Q: An arginine juts from a strand of the target, a flavodoxin family protein from Desulfomicrobiaceae, beside a 68-residue minibinder. These are the two chains.

Target: MELVLSLSPHKGGTTETLAAAVAGMRQARCLFLRDFHITPCRGCGACRQGVCPLAAGDDAEALFARVAAASRLIMVAPVYFYHVPALAKAWIDRAQTRYWSGPPAVASKPAAALLVAGRPRGEELFSGIVRTLRFFLPYLGFALGPVVGLRGVEGPGDLDACVWEAVRGGLAAWPHPEGG

Starting binder: GDDDDDDSGYVYVVKYRVPNDDDDDDDDDDYRYKIFEVYFWNEKAAKTYMEQLKESKPDAKIKLYKIQ

A model of the two together, with the target as the first chain:
């Protein structure tokens, strides 16, 4: 089924509101990264020929499995210092366990991203996130499609008609799930 | 049909701005316009989106950026 995943560490903010609303409109499941315990990768290399020593003590691999089981993915993330929040990057880094095998030979499931920035200005506000997600998502079986960057959105009240038109317009370029 | 090279090595970004409807004070230029950007991986998708924007938002200023 389709999954919407919020990468926000903050309960009740704009990112979570947008993620829940998009999931409701699409009848998708909604998950929130802040609900999962994620210990950052320590760079130890043990997962190259074994299992990650952190895996039994946290939720990083369980969340990868849930995301990889989805047929379609929409990631919704706030922008913290020109990138995803630290919790989100910590989870992404745990994909080291999948890196050694390379991505699946077919990593074509559709994904999209909605990126939420409070700042209305700034060059290259989203490009680092876009680059990271493009190369990360194939390890979960997805190909990143459209990314919608939203500026000047500082609270749920800033999710106005123009914002929703941008979200719908970006997602409309995205193919529907395969029938059957 | 599926042989199109949709990895051109470029990112195609459609940026557009629309004026705010409000009578906001004009001492903060960052809030005179709402700015949107949508990223695509092939030029056809980006241009299709631009044409849709021109029809639905005739007052919008729209630019396409091709970024390596």
């Amino acid at each position: 089924m389709e999954l919407v995943l919020s990468l926000s560490p903050h309960k009740g903010g704009t990112t979570e509101t947008l993620a829940a609303a998009v999931a409701g409109m699409r009848q998708a499941r909604c998950l929130f990264l802040r609900d999962f315990h994620i210990t950052p990768c320590r760079g130890c290399g043990a997962c190259r020929q074994g299992v990650c020593p952190l895996a039994a003590g946290d939720d990083a691999e369980a969340l990868f499995a849930r995301v990889a089981a989805a047929s379609r993915l929409i990631m919704v993330a706030p922008v913290y210092f020109y990138h995803v929040p630290a919790l989100a990057k910590a989870w992404i880094d745990r994909a080291q366990t999948r890196y050694w095998s390379g991505p699946p030979a077919v990593a074509s499931k559709p994904a999209a991203a909605l990126l939420v920035a409070g700042r209305p200005r700034g060059e290259e506000l989203f490009s680092g996130i876009v680059r990271t997600l493009r190369f990360f998502l194939p390890y979960l079986g997805f190909a990143l499609g459209p990314v919608v960057g939203l500026r000047g959105v500082e609270g749920p009240g800033d999710l106005d008609a123009c914002v929703w038109e941008a979200v719908r317009g970006g997602l409309a370029a995205w193919p529907h799930p395969e029938g059957g | 049909g599926d042989d199109d090279d949709d990895d051109s090595g470029y990112v195609y970004v459609v940026k557009y701005r629309v004026p705010n409807d409000d009578d906001d004070d004009d001492d903060d230029d960052d809030y005179r316009y709402k700015i949107f950007e949508v990223y695509f991986w092939n030029e056809k998708a980006a241009k299709t989106y631009m044409e849709q924007l021109k029809e639905s938002k005739p007052d919008a200023k729209i630019k396409l950026y091709k970024i390596q």

How do they meet?

A: The binder's second strand pairs with the target strand running from Val147 to that arginine, Arg151, with target helices on either side. All structures and binding outcomes here are predictions, with no affinity measurements behind them. Each round mutates the binder's baseline, the best design so far.

Q: Is the Lys34→Arg, Glu37→Met variant a stronger binder than the starting design?

A: No, it is predicted to be weaker, with no reliable pose. Lys34 forms a salt bridge with the target's Asp160, and Glu37 with its Arg151. Methionine cannot keep the latter, though either mutation could be responsible.

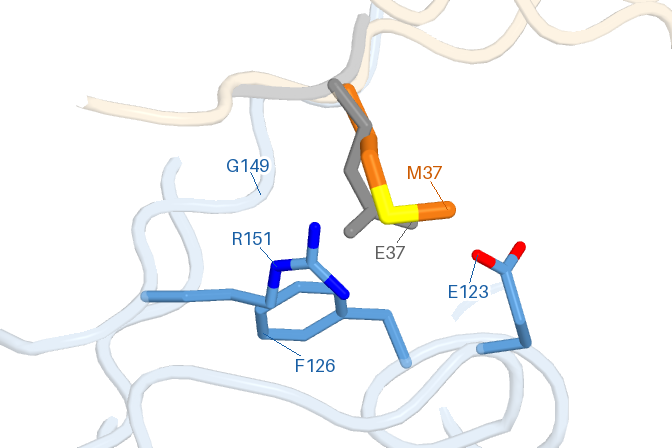
Glu37→Met near target Phe126 and Arg151, with the old side chain gray, the new one orange and target residues blue. Each close-up shows one of several predicted models, with close polar atoms joined by dashes; the text follows the consensus of the predictions, so the two can differ.

Q: How does Lys34→Phe alter recognition of the target?

A: Predicted recognition worsens, and the placement becomes uncertain. This loop lysine lies against the target's Cys162 while pairing with Asp160, a charge partner that a neutral ring probably cannot satisfy.

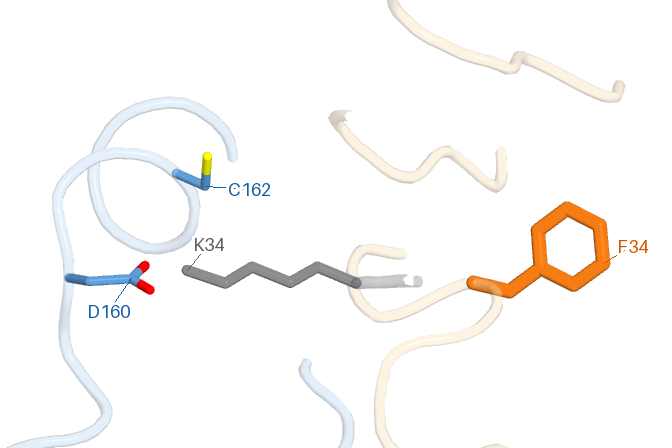
Lys34→Phe, overlaid on the earlier pose, near target Asp160 and Cys162.

Q: Does Tyr39→Glu weaken the interaction?

A: Yes, in the model, which finds no dependable pose. Tyr39, on the pairing strand, covers the target's Phe126, Val130 and Val147. Burying a charge in that hydrophobic patch is likely costly.

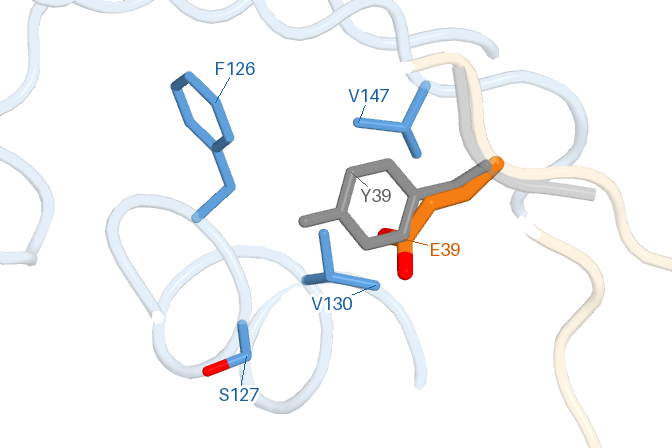
Tyr39→Glu near target Phe126, Val130 and Val147.

Q: Do Asp7→Ala, Lys34→Tyr, Glu37→Met and Phe40→Trp make a stronger binder?

A: No, a weaker one is predicted, without a settled pose. Asp7 has no stable contact to lose, but both mutated salt-bridge positions lose their charges, and the ring against the target's Ala173 grows. Their effects cannot be separated.

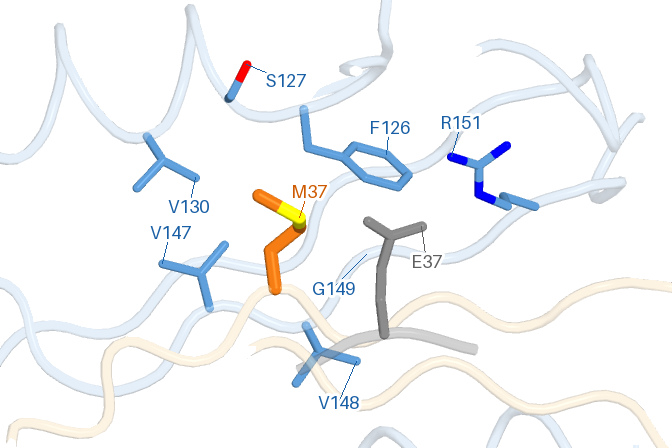
Glu37→Met, overlaid on the earlier pose, near target Phe126, Gly149 and Arg151.

Q: What do Tyr16→Arg and Glu37→Leu do to recognition?

A: Computed recognition worsens sharply, leaving no convincing pose. Tyr16, on the first strand, only grazes the target's Ala166, while leucine removes the acid facing Arg151.

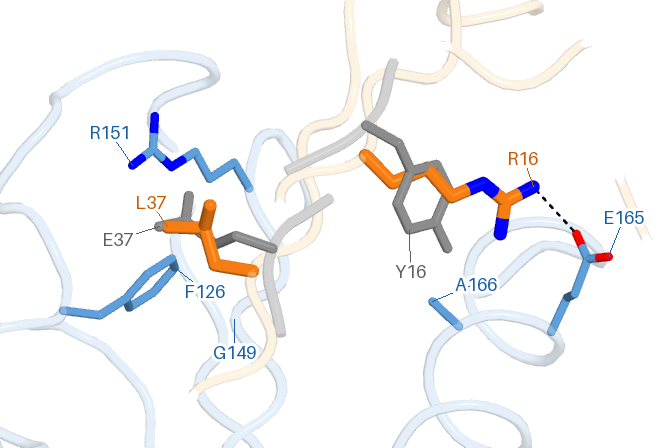
Glu37→Leu and Tyr16→Arg near target Arg151 and Ala166.

Q: Do Asp7→Tyr and Asp30→Lys weaken the interaction?

A: No, it is predicted to be essentially unaffected, so the baseline stays. Tyr7 brushes the target's Arg134. Position 30 loses its faint touch on target Pro120 and Arg121, where the binder's Tyr31 now rests. These loop positions seem peripheral.

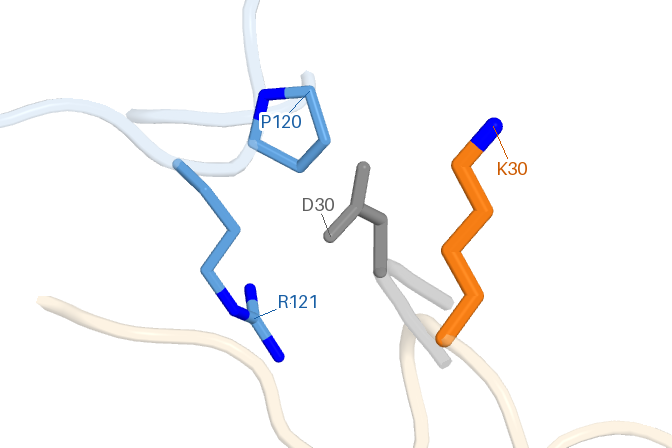
Asp30→Lys near target Pro120 and Arg121.

Q: Is Glu37→Leu alone a stronger binder than the baseline?

A: No, it is modelled as weaker and cannot be placed reliably. Leucine could pack against the target's Phe126, as glutamate does, but cannot pair with Arg151, so the charge appears to matter. The steeper fall with Tyr16→Arg included suggests that mutation does its own harm.

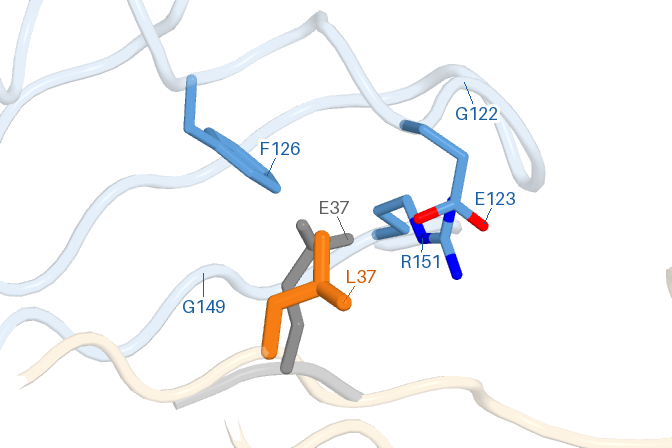
Glu37→Leu near target Phe126, Gly149 and Arg151.

Q: How does Lys34→Pro affect recognition?

A: It becomes much worse in the prediction, with no clear pose. Proline removes the bridge to the target's Asp160 and may also distort the backbone entering the pairing strand.

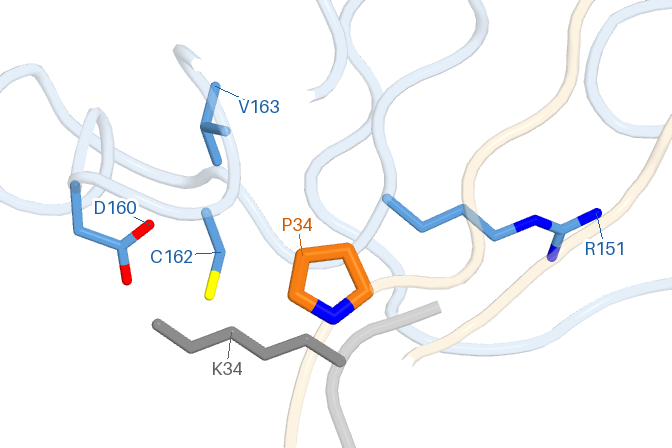
Lys34→Pro near target Asp160 and Cys162.

Q: Do Tyr33→Lys and Tyr39→Phe weaken the interaction?

A: No, the predicted interaction tightens, and this becomes the baseline. Phe39 keeps tyrosine's hydrophobic contacts and backbone hydrogen bond to the target's Val147, while Lys33 newly skims target Gly152. The binder's Ile35 gains backbone pairing with Arg151 and its Lys34 reaches target Asp158, though its Lys57 loses a bridge to Glu165. Neither mutation can take sole credit.

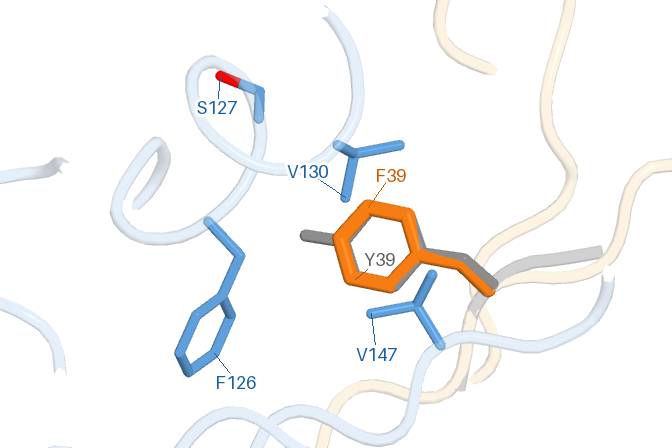
Tyr39→Phe near target Phe126, Val130 and Val147.

Q: Does the Glu37→Gln, Phe39→Lys variant bind more strongly?

A: No, it is predicted to be far weaker, with no trustworthy pose. Glutamine neutralises the partner of the target's Arg151, and lysine brings charge to the hydrophobic patch. Both plausibly hurt.

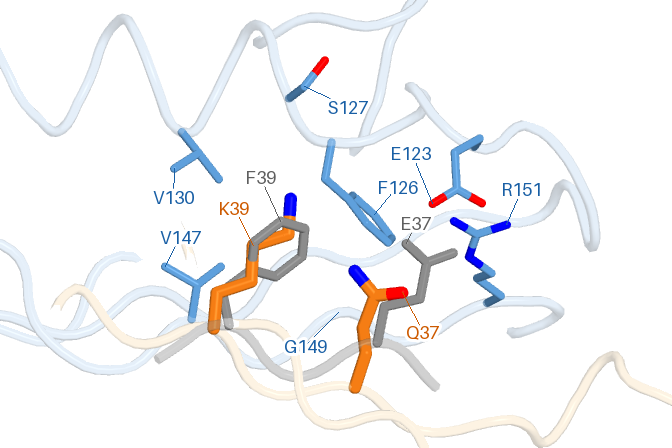
Phe39→Lys and Glu37→Gln near target Phe126, Val130 and Arg151.

Q: How does Ile67→Tyr change recognition?

A: Modelled recognition worsens. Ile67, on the third strand, rests against the target's Ser127 and Arg131, whereas tyrosine finds no lasting contact, perhaps because it is too bulky. The binder's Lys57 regains its bridge, but Ile35 loses its backbone pairing.

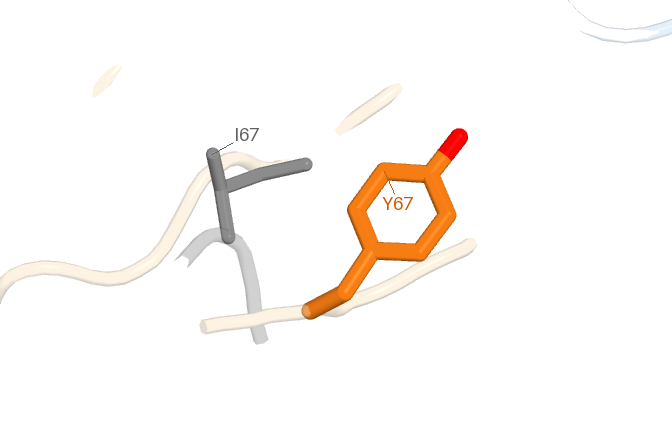
Ile67→Tyr, with the old binder overlaid on the new pose and no target residue near enough to draw.

Q: Do Lys15→Ala and Tyr16→Asn weaken the interaction?

A: Yes, greatly, according to the prediction, and the pose is uncertain. Lys15 sits near the like charge of the target's Arg151 and Tyr16 hardly meets the target, so contacts do not explain this. The binder's own sheet may suffer.

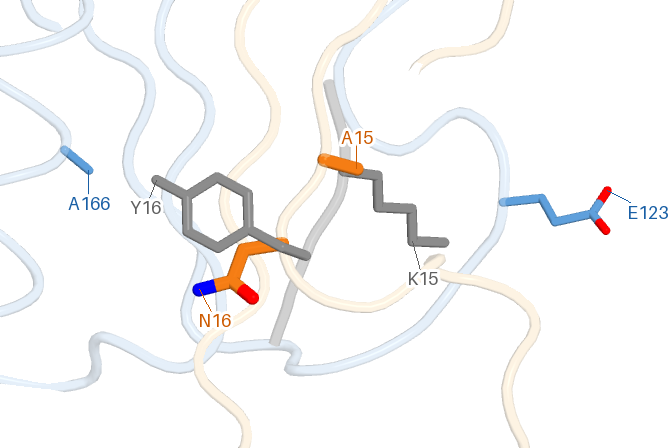
Lys15→Ala and Tyr16→Asn near target Glu123 and Ala166.

Q: Do Asp6→Lys, Lys15→Arg, Glu37→Asp and Trp41→Glu give a stronger binder?

A: No, predicted binding is equivalent, and the baseline stands. Position 6 loses a light touch on the target's Arg134, Arg15 bridges to target Glu123, and Asp37 keeps the bridge to Arg151. Glu41 trades tryptophan's packing and hydrogen bonds for a bridge to Arg134. Gains and losses may cancel.

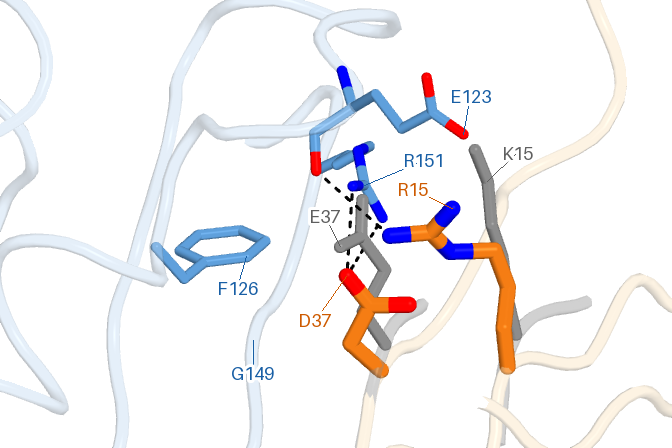
Glu37→Asp and Lys15→Arg near target Glu123 and Arg151.

Q: How do Lys34→Leu and Tyr65→Phe alter recognition?

A: It worsens in the model. Leu34 shifts to the target's Pro120 and Gly152, giving up lysine's hydrogen bond to Asp158 and bridge to Asp160. Position 65 loses only a marginal contact with target Glu124, making the lysine the likelier cause.

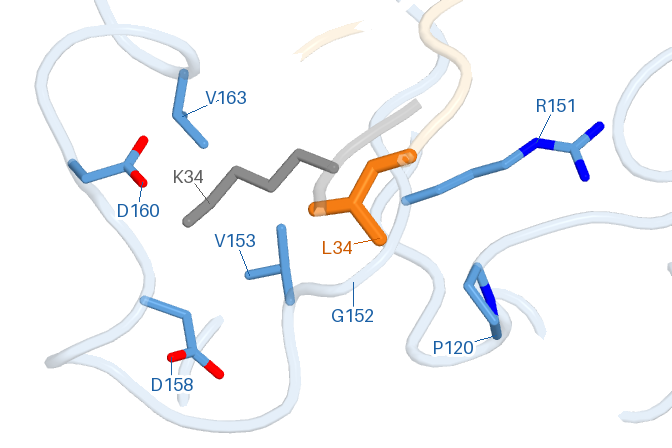
Lys34→Leu near target Pro120, Gly152, Asp158 and Asp160.

Q: Do Lys34→Asn, Phe39→Glu, Lys57→Asp and Gln68→Phe weaken the interaction?

A: Yes, the predicted loss is large, with no credible pose. The bridge to the target's Asp160 goes, charge enters the hydrophobic patch, and an acid lands near target Glu165. Gln68 bonds to target Arg131 through backbone, so its side chain's role is unclear. No single cause is isolated.

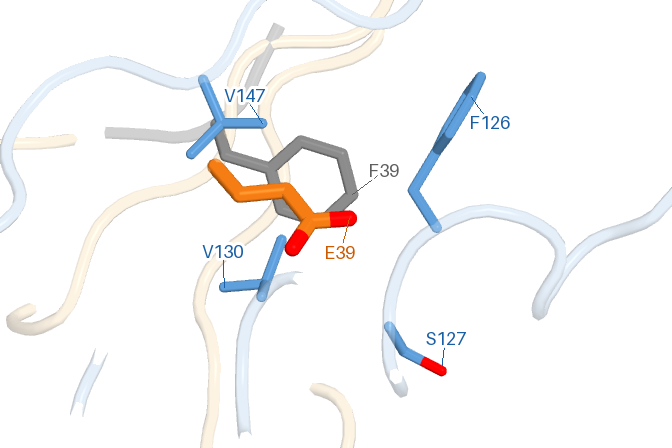
Phe39→Glu near target Phe126, Val130 and Val147.

Q: Is the Trp41→Met variant a stronger binder?

A: Yes, it is predicted to be stronger and becomes the baseline. Methionine, just past the pairing strand, still packs against the target's Arg134, Leu144 and Gly145, but loses tryptophan's hydrogen bonds to the target backbone. The binder's Gly9 and Tyr10 now make backbone hydrogen bonds to Arg134, and its Val11 meets target Val130. The slimmer side chain may let that segment approach, outweighing contacts lost around binder positions 34 and 35.

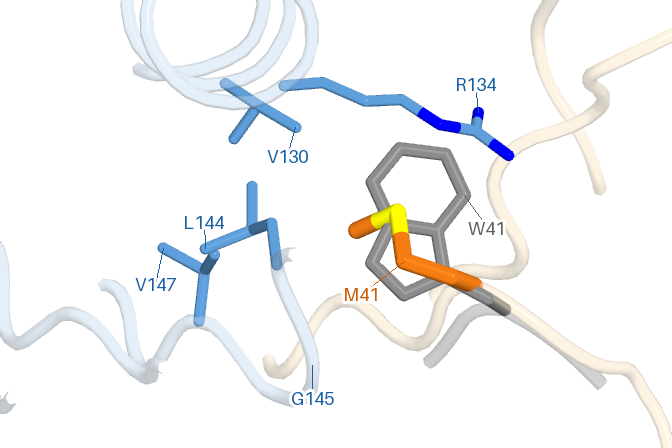
Trp41→Met near target Val130, Arg134, Leu144 and Gly145.

Q: What happens to recognition with Val11→Ile, Ile35→Thr, Glu37→Asp and Tyr49→Phe?

A: Predicted recognition improves, and all four carry forward. Ile11 stays on the target's Val130, Thr35 stays against Arg151, and Asp37 keeps its bridge. Phe49, on the binder's helix, adds target Ala173 to its contact with Gly169. That small nonpolar surface may suit a ring without a hydroxyl, but the credit cannot be assigned.

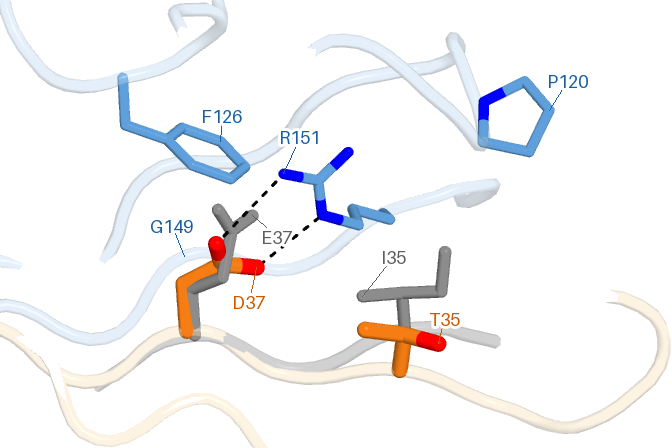
Glu37→Asp and Ile35→Thr near target Phe126, Gly149 and Arg151.

Q: Do Phe36→Tyr, Asp37→Val, Phe49→Met and Lys57→Leu weaken the interaction?

A: Yes, markedly, in the prediction. On the target, Tyr36 loses Leu150, Met49 trades Ala173 for Gly170, and Leu57 leaves Glu165. Val37 keeps the backbone pairing with Gly149 but not the bridge to Arg151. Losing these salt bridges and packing contacts together probably explains the drop.

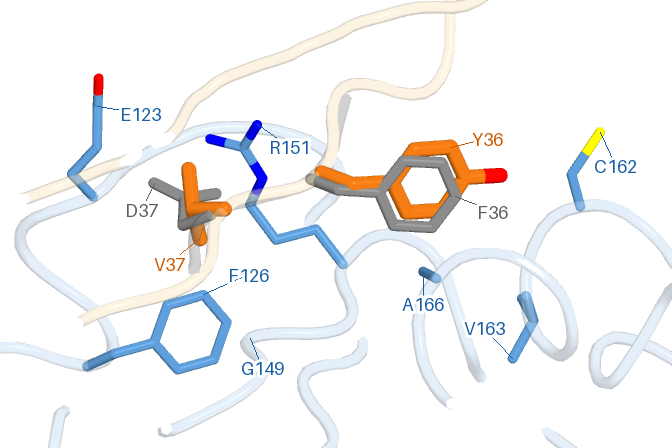
Phe36→Tyr and Asp37→Val near target Arg151, Cys162, Val163 and Ala166.

Q: Which design comes out best overall?

A: The one carrying Val11→Ile, Tyr33→Lys, Ile35→Thr, Glu37→Asp, Tyr39→Phe, Trp41→Met and Tyr49→Phe. It is predicted to bind far better than the start, with a confidently modelled interface.

Final binder: GDDDDDDSGYIYVVKYRVPNDDDDDDDDDDYRKKTFDVFFMNEKAAKTFMEQLKESKPDAKIKLYKIQ

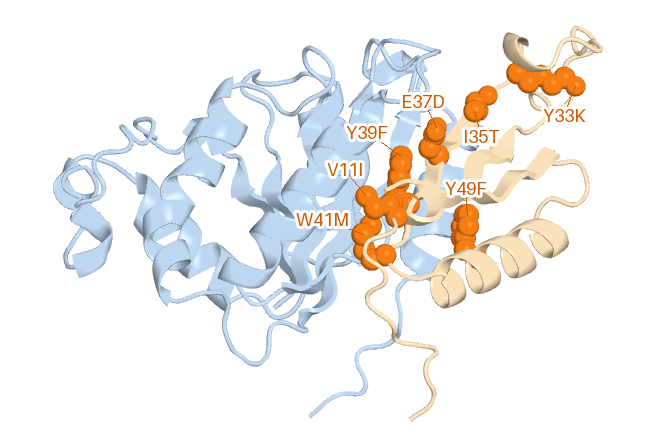
The final complex, with the target pale blue, the binder pale orange and side chains that differ from the start as orange spheres.

Q: What does this target want from a binder?

A: The predictions favor a strand whose positions 37 and 39 pair by backbone with the target's Gly149 and Val147. Position 37 wants an acid for Arg151, and 39 an aromatic ring for Phe126, Val130 and Val147. The binder's Phe36, Phe40 and Phe49 cover the neighbouring nonpolar surface, from target Leu150 to Ala173. Methionine is favored over tryptophan at 41, apparently leaving room for the binder to reach Arg134.

They also favor keeping the binder's Lys34, although it makes no steady contact in the final model, and, more tentatively, its Tyr16 and its Lys57 opposite target Glu165. They argue against a neutral residue at 37, a charge at 39, proline at 34 and tyrosine at 67.